# Designing a minibinder against YigZ

The target is the IMPACT family member YigZ from Bacillota, or possibly one domain of it.

Target sequence: MARQESDKTVYTIKRNAQAEIVEKKSRFISFAIKAETEKDALSELFRIKSMYPDATHHTYAYTVNDNGVVYQRYSDDKEPSGTAGLPILDVLRNNNIENTLLVVVRYFGGTLLGTGGLVRAYSQSAKEAIRQSGLARRINCTVYKLDADYSVYEKLKRILEENTILEVVYGEQVSVRFAVEDLKAEEEIGRIYELVNNKCIIKRENNIYLEI

Starting binder sequence: MKLPLLYEFDYNGNRLRPTPIADDGGVVLYLAYPADGEDDEVYIALVYKDGSSELIIVPDEEAAERVIERLLKELA

Structure prediction before any mutation:
């Protein structure tokens, strides 16, 4: 089935977090870590491996959207195939979470969990790290620069504040850089021009992601 | 050899057959396209000897060429 991209909200984590669960005497220590690139994700994975060198397994998954290229990677790290990495990755995929590395380190506790038990434990451990991290919406935005006289700016102040204000410079005119969600950009720019009878200049600059 | 499809592409009447394009003994790189033809997206799959798996979803063929070139340099 082809993915319908226009209607799906994308999330990322609000903060790095960790959690721990114990299942049949095994300790599962999970980490949710922000990653903007695949290099960042792998660097953080290496750091965690160095902190827990004696752990039985260092399983992981990440999803990273790096300027429209989406990297999805997982590893069972010598757990039975499909019992760790894929359950962890599914936590990200099912909740549409991007730019996040999930690592779950395991200390074997002497009691076997079986395949179903492993899948559930890894999924629970990953979910707990996500719960501790919180989620924010990751929104594609277009940055605009608006130039207007002071009286015009005063009329626009409230509508501009409905969006994210990046910079305001007060000179002979007021210059405002602000970000508008891509899906709403045409409508919002039209509303601004209409409100002030086209008495401002708006230039499109660049695209950014915002987390709200 | 049985090729693992990392993400079990949705079989909405379409099956994707990855085509291997590189094998350096430690990584096998596969290329696949959605069969429905509505998207320009390109899928690049990597299967690492250590058991890890990766899927890269690229928005168009131009971007895919850049990603593949980078990956091939890393395999060399």
């Amino acid at each position: 089935m082809a993915r319908q991209e226009s209607d799906k909200t994308v999330y990322t984590i609000k903060r790095n977090a960790q959690a721990e669960i114990v299942e049949k005497k095994s300790r599962f220590i999970s980490f949710a870590i922000k990653a903007e690139t695949e290099k960042d994700a792998l660097s953080e994975l290496f750091r965690i491996k160095s902190m827990y060198p004696d752990a039985t397994h260092h399983t992981y998954a990440y999803t990273v959207n790096d300027n429209g290229v989406v990297y999805q990677r997982y590893s069972d790290d010598k757990e039975p195939s499909g019992t760790a990495g894929l359950p962890i990755l599914d936590v990200l995929r099912n909740n549409n979470i991007e730019n996040t590395l999930l690592v779950v380190v395991r200390y074997f506790g002497g009691t076997l969990l079986g395949t179903g038990g492993l899948v559930r434990a890894y999924s629970q451990s990953a979910k707990e790290a996500i719960r501790q991290s919180g989620l924010a919406r990751r929104i594609n935005c277009t940055v605009y620069k608006l130039d207007a006289d002071y009286s015009v700016y005063e009329k626009l102040k409230r509508i501009l504040e409905e969006n994210t204000i990046l910079e305001v410079v007060y000179g002979e005119q007021v210059s405002v850089r602000f970000a508008v969600e891509d899906l709403k950009a045409e409508e919002e720019i039209g509303r601004i021009y209409e409100l002030v009878n086209n008495k401002c200049i708006i230039k499109r600059e660049n695209n950014i992601y915002l987390e709200i | 050899m049985k090729l693992p499809l990392l993400y079990e592409f949705d079989y909405n009447g379409n099956r994707l057959r990855p085509t291997p394009i590189a094998d350096d003994g430690g990584v096998v790189l596969y290329l696949a396209y959605p069969a429905d033809g509505e998207d320009d997206e390109v899928y690049i799959a990597l299967v690492y000897k250590d058991g890890s798996s990766e899927l890269i979803i690229v928005p168009d063929e131009e971007a895919a060429e850049r990603v593949i070139e980078r990956l091939l340099k890393e395999l060399a």

The structures and binding effects described here come from computation, so they are presumably sensible estimates, but none has been measured.

## The binder's fifth strand and its surroundings

What happens if the starting binder, our first template, receives Y7I/L55I/I56V? The mutant is expected to reduce affinity and is set aside. Binder position 7 has no steady contact either way. In the fifth strand, I55 keeps the backbone hydrogen bond to target Q72, and V56 still rests against target Y71. However, the pose shifts, and binder V58 and P59 leave target V69. Altered side-chain shapes may disturb packing further along the strand.

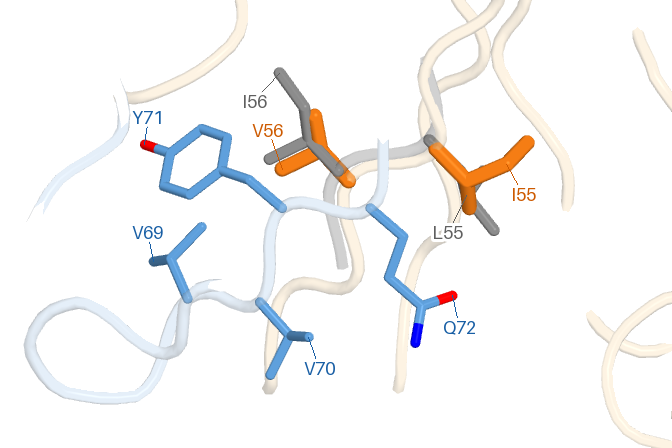
L55I and I56V beside target V69, V70, Y71 and Q72, with old side chains in gray, new ones in orange and target residues in blue. Dashes in these pictures mark polar contacts in a single prediction; only those that persist from model to model count as bonds in the text.

How about the loop mutations E41N/P59A? They are predicted to weaken binding, and no reliable pose emerges. Binder E41 has no steady contact in the template, whereas P59 lies against target G68 and V69. Alanine is smaller and more flexible than proline, which could loosen this end of the strand, though E41N may also contribute.

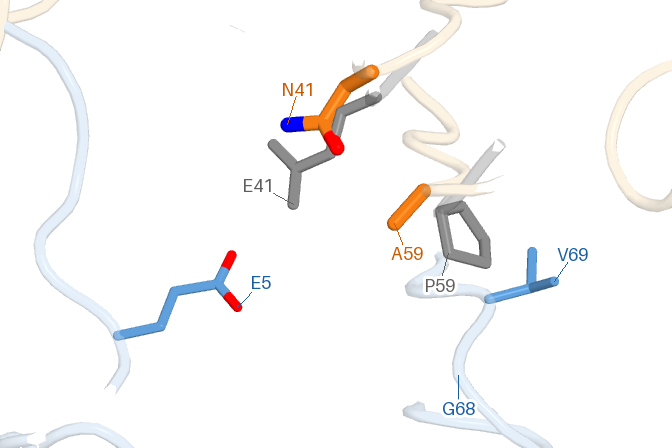
P59A and E41N, laid onto the template's pose, with target E5, G68 and V69.

What does I56M/V58L/R70F do? A large reduction in affinity is expected, with no trustworthy placement of the binder. In the template, I56 sits on target Y71, V58 sits on target V69, and helix residue R70 hydrogen-bonds to target Y71. The mutant trades beta-branched side chains, which suit strands, for longer ones, and phenylalanine cannot supply that hydrogen bond. Any of these could be responsible.

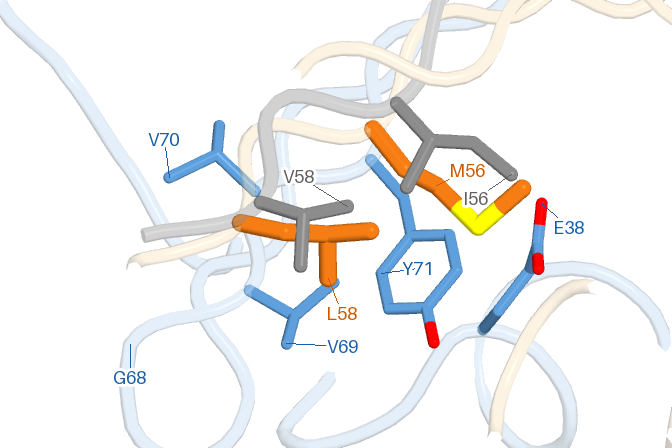
I56M and V58L, laid onto the template's pose, with target E38, G68, V69, V70 and Y71.

And L6I/E54R/I56Y? This mutant is predicted to weaken binding greatly, and its pose is uncertain. Binder L6 only grazes target Y74. Binder E54 lies near the like charge of target E38 but forms a salt bridge with target R73, so arginine would exchange one repulsion for another. Tyrosine at 56 may also be too bulky against target Y71. We still have the starting template.

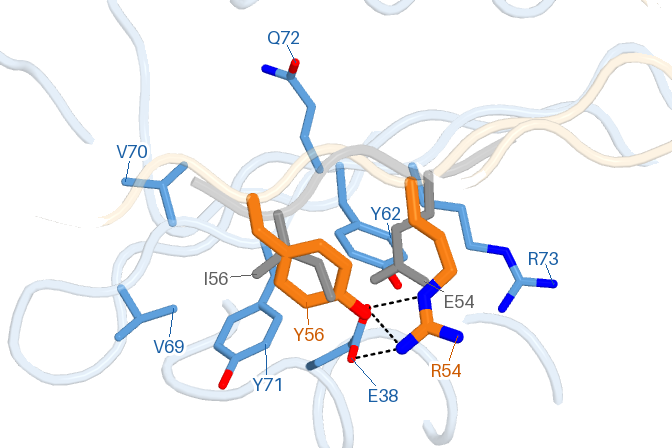
E54R and I56Y among target E38, Y62 and V69 through R73.

## Around binder positions 53 and 54

Where does Y11F/S53E/A63R take us? It is expected to enhance affinity and becomes the template. Binder E53 retains serine's backbone pairing and packing with target Y74 and adds a hydrogen bond to that residue. In the helix, R63 reaches the backbone of target N67, where alanine made no steady contact. Position 11 stays out of contact. The new hydrogen bonds plausibly outweigh the accompanying loss of binder E54's salt bridge to target R73.

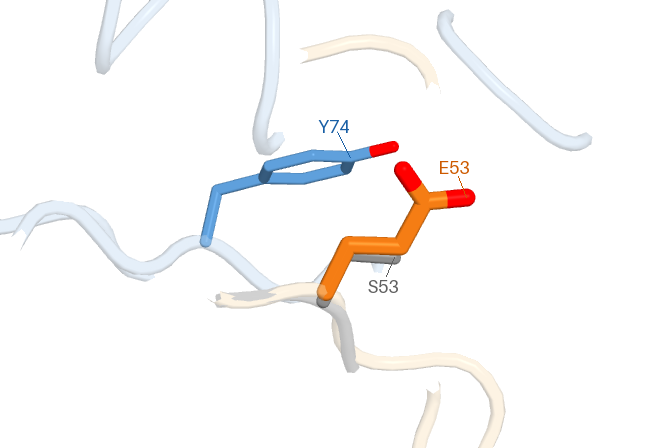
S53E next to target Y74.

What if we follow with E53R/E54L? The pair is predicted to strengthen binding, so it too is carried forward. R53 gives up the extra hydrogen bond but still pairs with and leans on target Y74. L54 removes the negative charge near target E38 and lies against target Y71 and R73; an aromatic ring and arginine's hydrocarbon stem are reasonable partners for leucine. The pose also shifts, letting binder loop residue N12 hydrogen-bond to the backbone of target Q72 and nestle against target Y74 and L89.

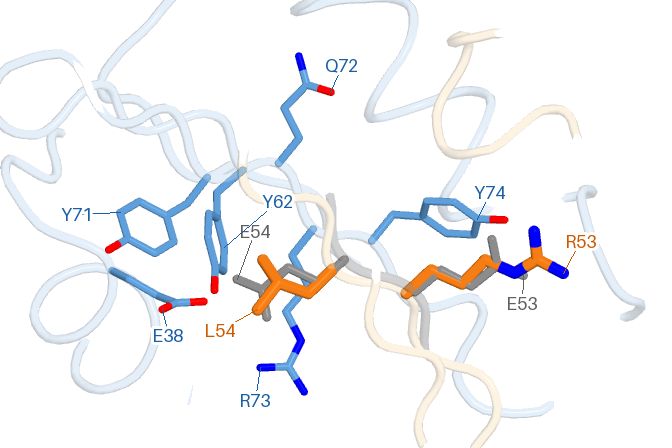
E54L and E53R with target E38, Y62, Y71, Q72, R73 and Y74.

## The binder's loops and other strands

What comes of G13W, next door to binder N12? Affinity is expected to fall, and glycine stays. The G13 backbone hydrogen-bonds to target R93, while W13 has no steady contact. The binder moves, and N12 loses target Q72, Y74 and L89, although binder E8 picks up target L86 and R93. The loop probably depends on glycine's small size or backbone freedom.

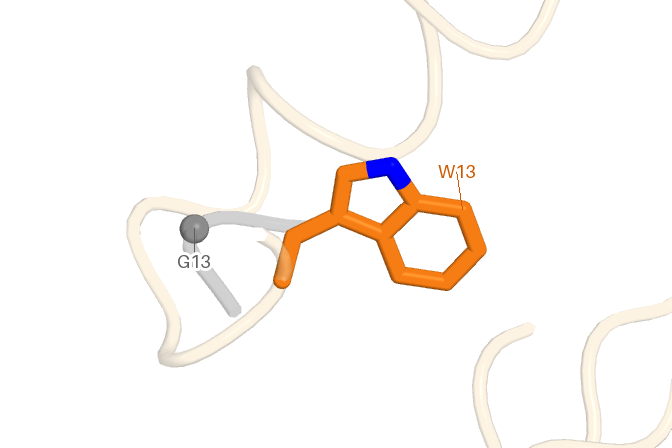
G13W, with the earlier binder laid onto the new pose and no target residue near enough to draw.

What about Y33R, in the binder's third strand? It is predicted to strengthen binding and joins the template. Neither tyrosine nor arginine touches the target steadily, so the contacts do not explain the gain. An effect on the binder's own fold or overall charge is possible.

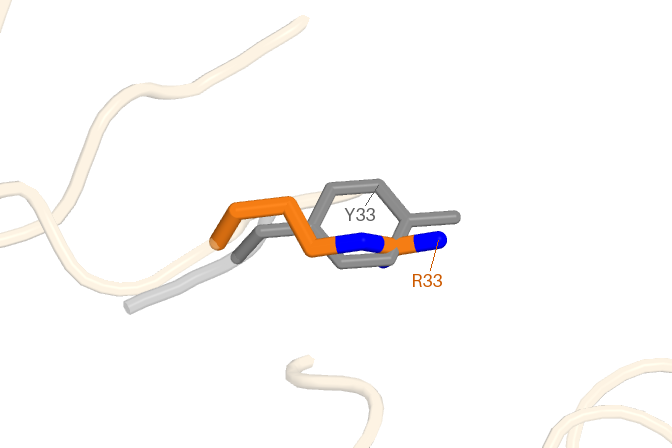
Y33R, with no target residue near enough to draw.

Suppose we put glutamate back with R53E? That is expected to reduce affinity, so the template keeps arginine. The extra hydrogen bond to target Y74 returns, and binder L5 also meets that ring. But the pose shifts, and binder N12 loses target Q72, Y74 and L89. With L54 present, arginine appears to support the loop's placement better than glutamate. A local hydrogen bond can come at a larger cost elsewhere.

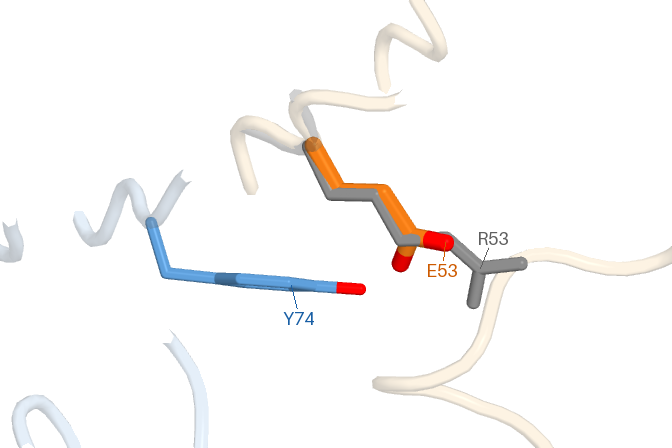
R53E beside target Y74.

How does N14R/L16F fare, in the binder's second strand? Predicted affinity is essentially unchanged, and neither mutation is kept. Position 14 loses a faint touch on target Q72, and position 16 has no steady contact before or after. Binder N12 again gives up target Q72, Y74 and L89, but now it rests on target R93 while binder F11 settles against target Q72 and Y74. This replacement packing may cancel the loss.

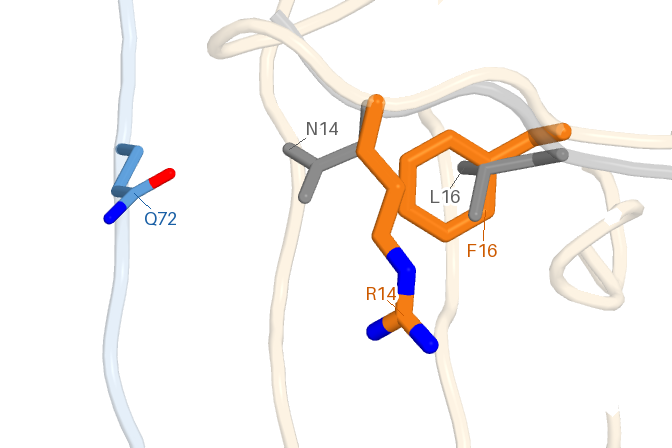
N14R and L16F, with target Q72.

## The face toward target R73 and Y74, and the binder's helix

What is the effect of Y48F/L54M/R63Y? The mutant is predicted to weaken binding sharply. Binder F48 lies against target R73 just as tyrosine did. M54 keeps target R73 but exchanges Y71 for the acidic E38, a less natural partner. Y63 rests on target V69 instead of hydrogen-bonding to the N67 backbone. Binder I57 gains packing on target V70, yet N12 loses target Q72 and Y74, and G13 loses target R93. The new packing seems a poor trade for these losses.

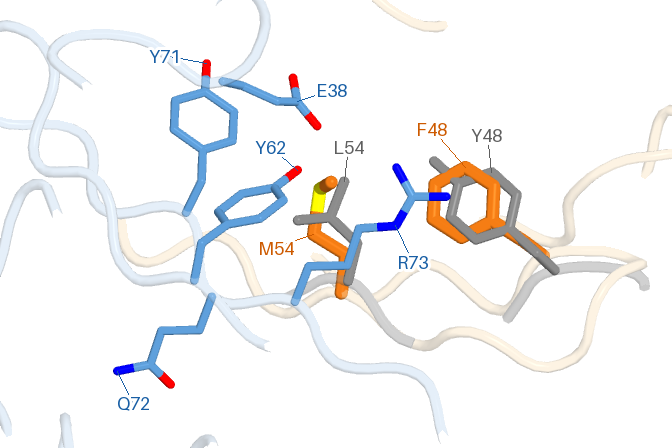
L54M and Y48F with target E38, Y62, Y71, Q72 and R73.

What would an aromatic ring do, as in R53Y? Here a large loss of affinity is expected. Y53 still touches target Y74, but the backbone hydrogen bond between them disappears, as do binder N12's contacts with target Q72, Y74 and L89. Binder L54 gains target E38 and L55 gains target Q72, apparently to little benefit. Serine, glutamate and arginine all allow the backbone pairing, so the rigid ring may be prying the strands apart.

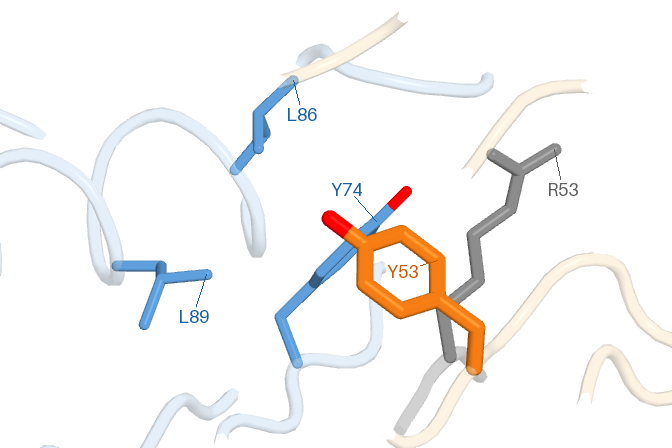
R53Y with target Y74, L86 and L89.

Does G26E/Y48F/E69R make a difference? Binding is predicted to stay about the same, and the template stands. Binder loop position 26 and helix position 69 make no steady target contact with either side chain. F48 preserves the packing on target R73, consistent with the ring doing that job.

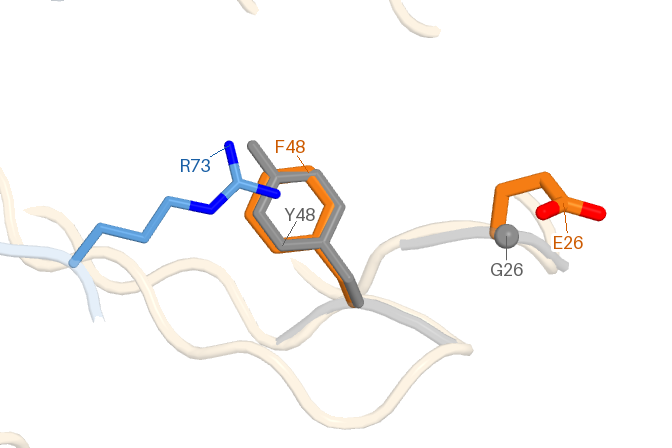
Y48F and G26E, with target R73.

And Y48F/E69R, leaving position 26 as glycine? Again, no appreciable change in affinity is expected, and the mutant is not adopted. Binder F48 still meets target R73, and R69 has no steady partner on the target. Comparison with the previous mutant suggests that G26E matters little in this setting.

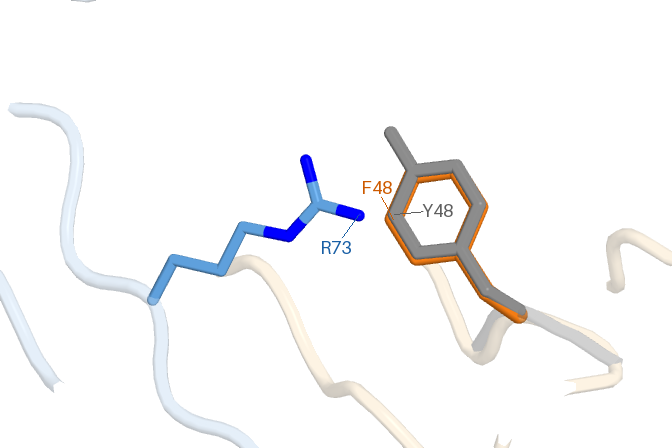
Y48F beside target R73.

What follows from L55M/V58F/R63Y? Binding is predicted to become much weaker, and no dependable pose is found. In the template, L55 pairs through its backbone with target Q72, V58 lies on target V69, and R63 bonds to the backbone of target N67. Phenylalanine could crowd the site that valine fills, and tyrosine lacks arginine's flexible reach. R63Y has now appeared in two mutants with large predicted losses, but always alongside other mutations, so it remains only a suspect.

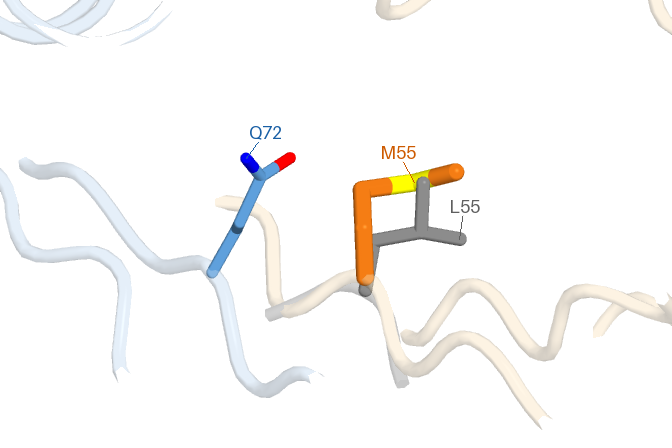
L55M with target Q72.

How does the binder respond to S52A/R53S/R70P? These mutations are expected to reduce affinity. Template S52 hydrogen-bonds to target R73 and sits against target S75; alanine, lacking the hydroxyl, merely brushes target Y74 and S75. S53 keeps the pairing and packing with target Y74, but binder N12 loses target Q72, Y74 and L89. Binder R70 by now only skims target Y71, so proline removes little contact, though it could distort the helix.

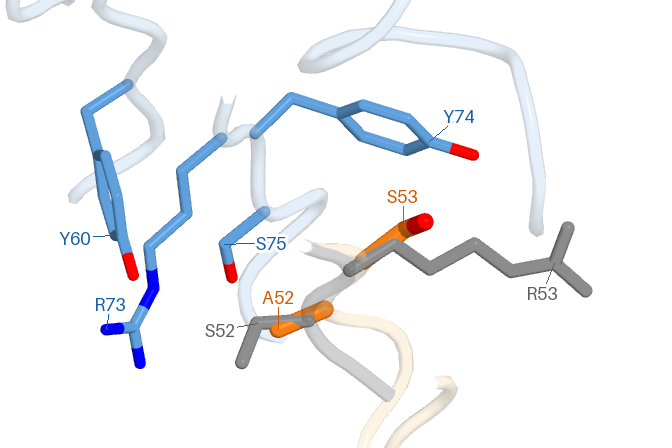
R53S and S52A with target Y60, R73, Y74 and S75.

What does Y48F do alone? It is predicted to weaken binding, so tyrosine remains. The ring still lies on target R73, but the backbone hydrogen bond from binder G13 to target R93 is lost. The contacts do not show how removing the hydroxyl has this effect. Since Y48F/E69R is predicted to be neutral, E69R may offset the cost, which cautions against judging a mutation only in combination.

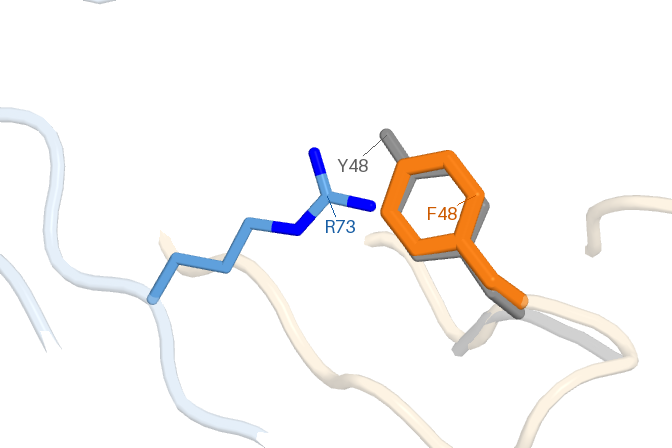
Y48F against target R73.

What should we make of N12Q/Y48P/R63E? A steep drop in affinity is expected, with no convincing pose. Template N12 bonds to the backbone of target Q72, fits against target Y74 and L89, and uses its own backbone to bond to target R93; glutamine may be too long for that fit. Proline removes the ring that lies on target R73 and could disrupt the binder's fourth strand. Glutamate cannot donate a hydrogen bond to the target N67 backbone as arginine can. Their separate effects are unknown.

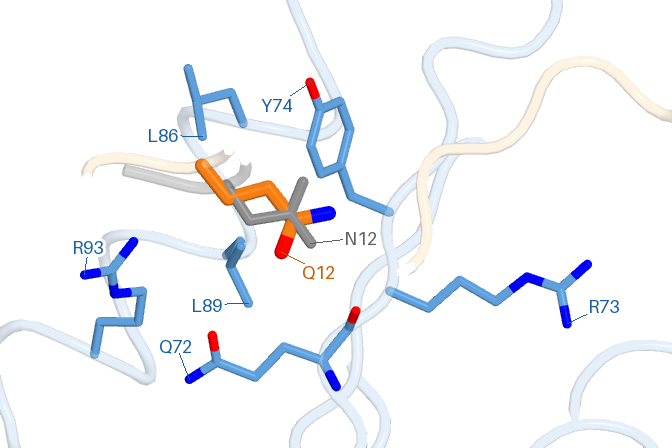
N12Q with target Q72, R73, Y74, L86, L89 and R93.

## What the target wants from a binder

The best design is the template established by Y33R. It differs from the start by Y11F/Y33R/S53R/E54L/A63R, has a confidently modelled interface, and is predicted to bind far more strongly.

Its sequence is: MKLPLLYEFDFNGNRLRPTPIADDGGVVLYLARPADGEDDEVYIALVYKDGSRLLIIVPDEERAERVIERLLKELA

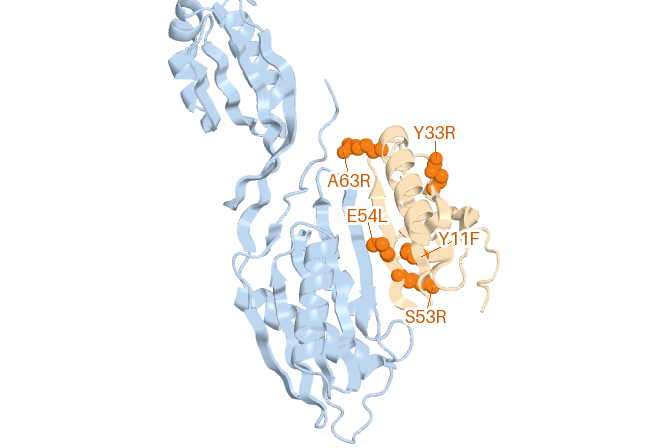
The final complex, with the target in pale blue, the binder in pale orange and side chains that differ from the start as orange spheres.

Above all, the predictions favor strand pairing, with the backbones of binder positions 53, 55 and 57 bonded to target Y74, Q72 and V70. They favor arginine at binder position 53 over glutamate and especially tyrosine. Position 54 appears suited to an uncharged, hydrophobic leucine against target Y71 and R73, clear of any repulsion from E38. Binder I56, V58 and P59 provide compact nonpolar cover for target Y71, V69 and G68, and every mutant altering them is predicted to bind less well, though none was changed alone.

Around this strand, the favored binder has Y48 against target R73, a small hydroxyl-bearing S52 beside target R73 and S75, and a long hydrogen-bond donor, R63, reaching the target N67 backbone. Its loop uses a short amide at 12 and glycine at 13 to engage target Q72, Y74, L89 and R93. Binder R33 is also favored, for reasons the contacts leave open.

The predictions argue against bulky rings at binder positions 13 and 53, against removing Y48's hydroxyl on its own, and against local gains that dislodge the N12 loop without replacing its contacts.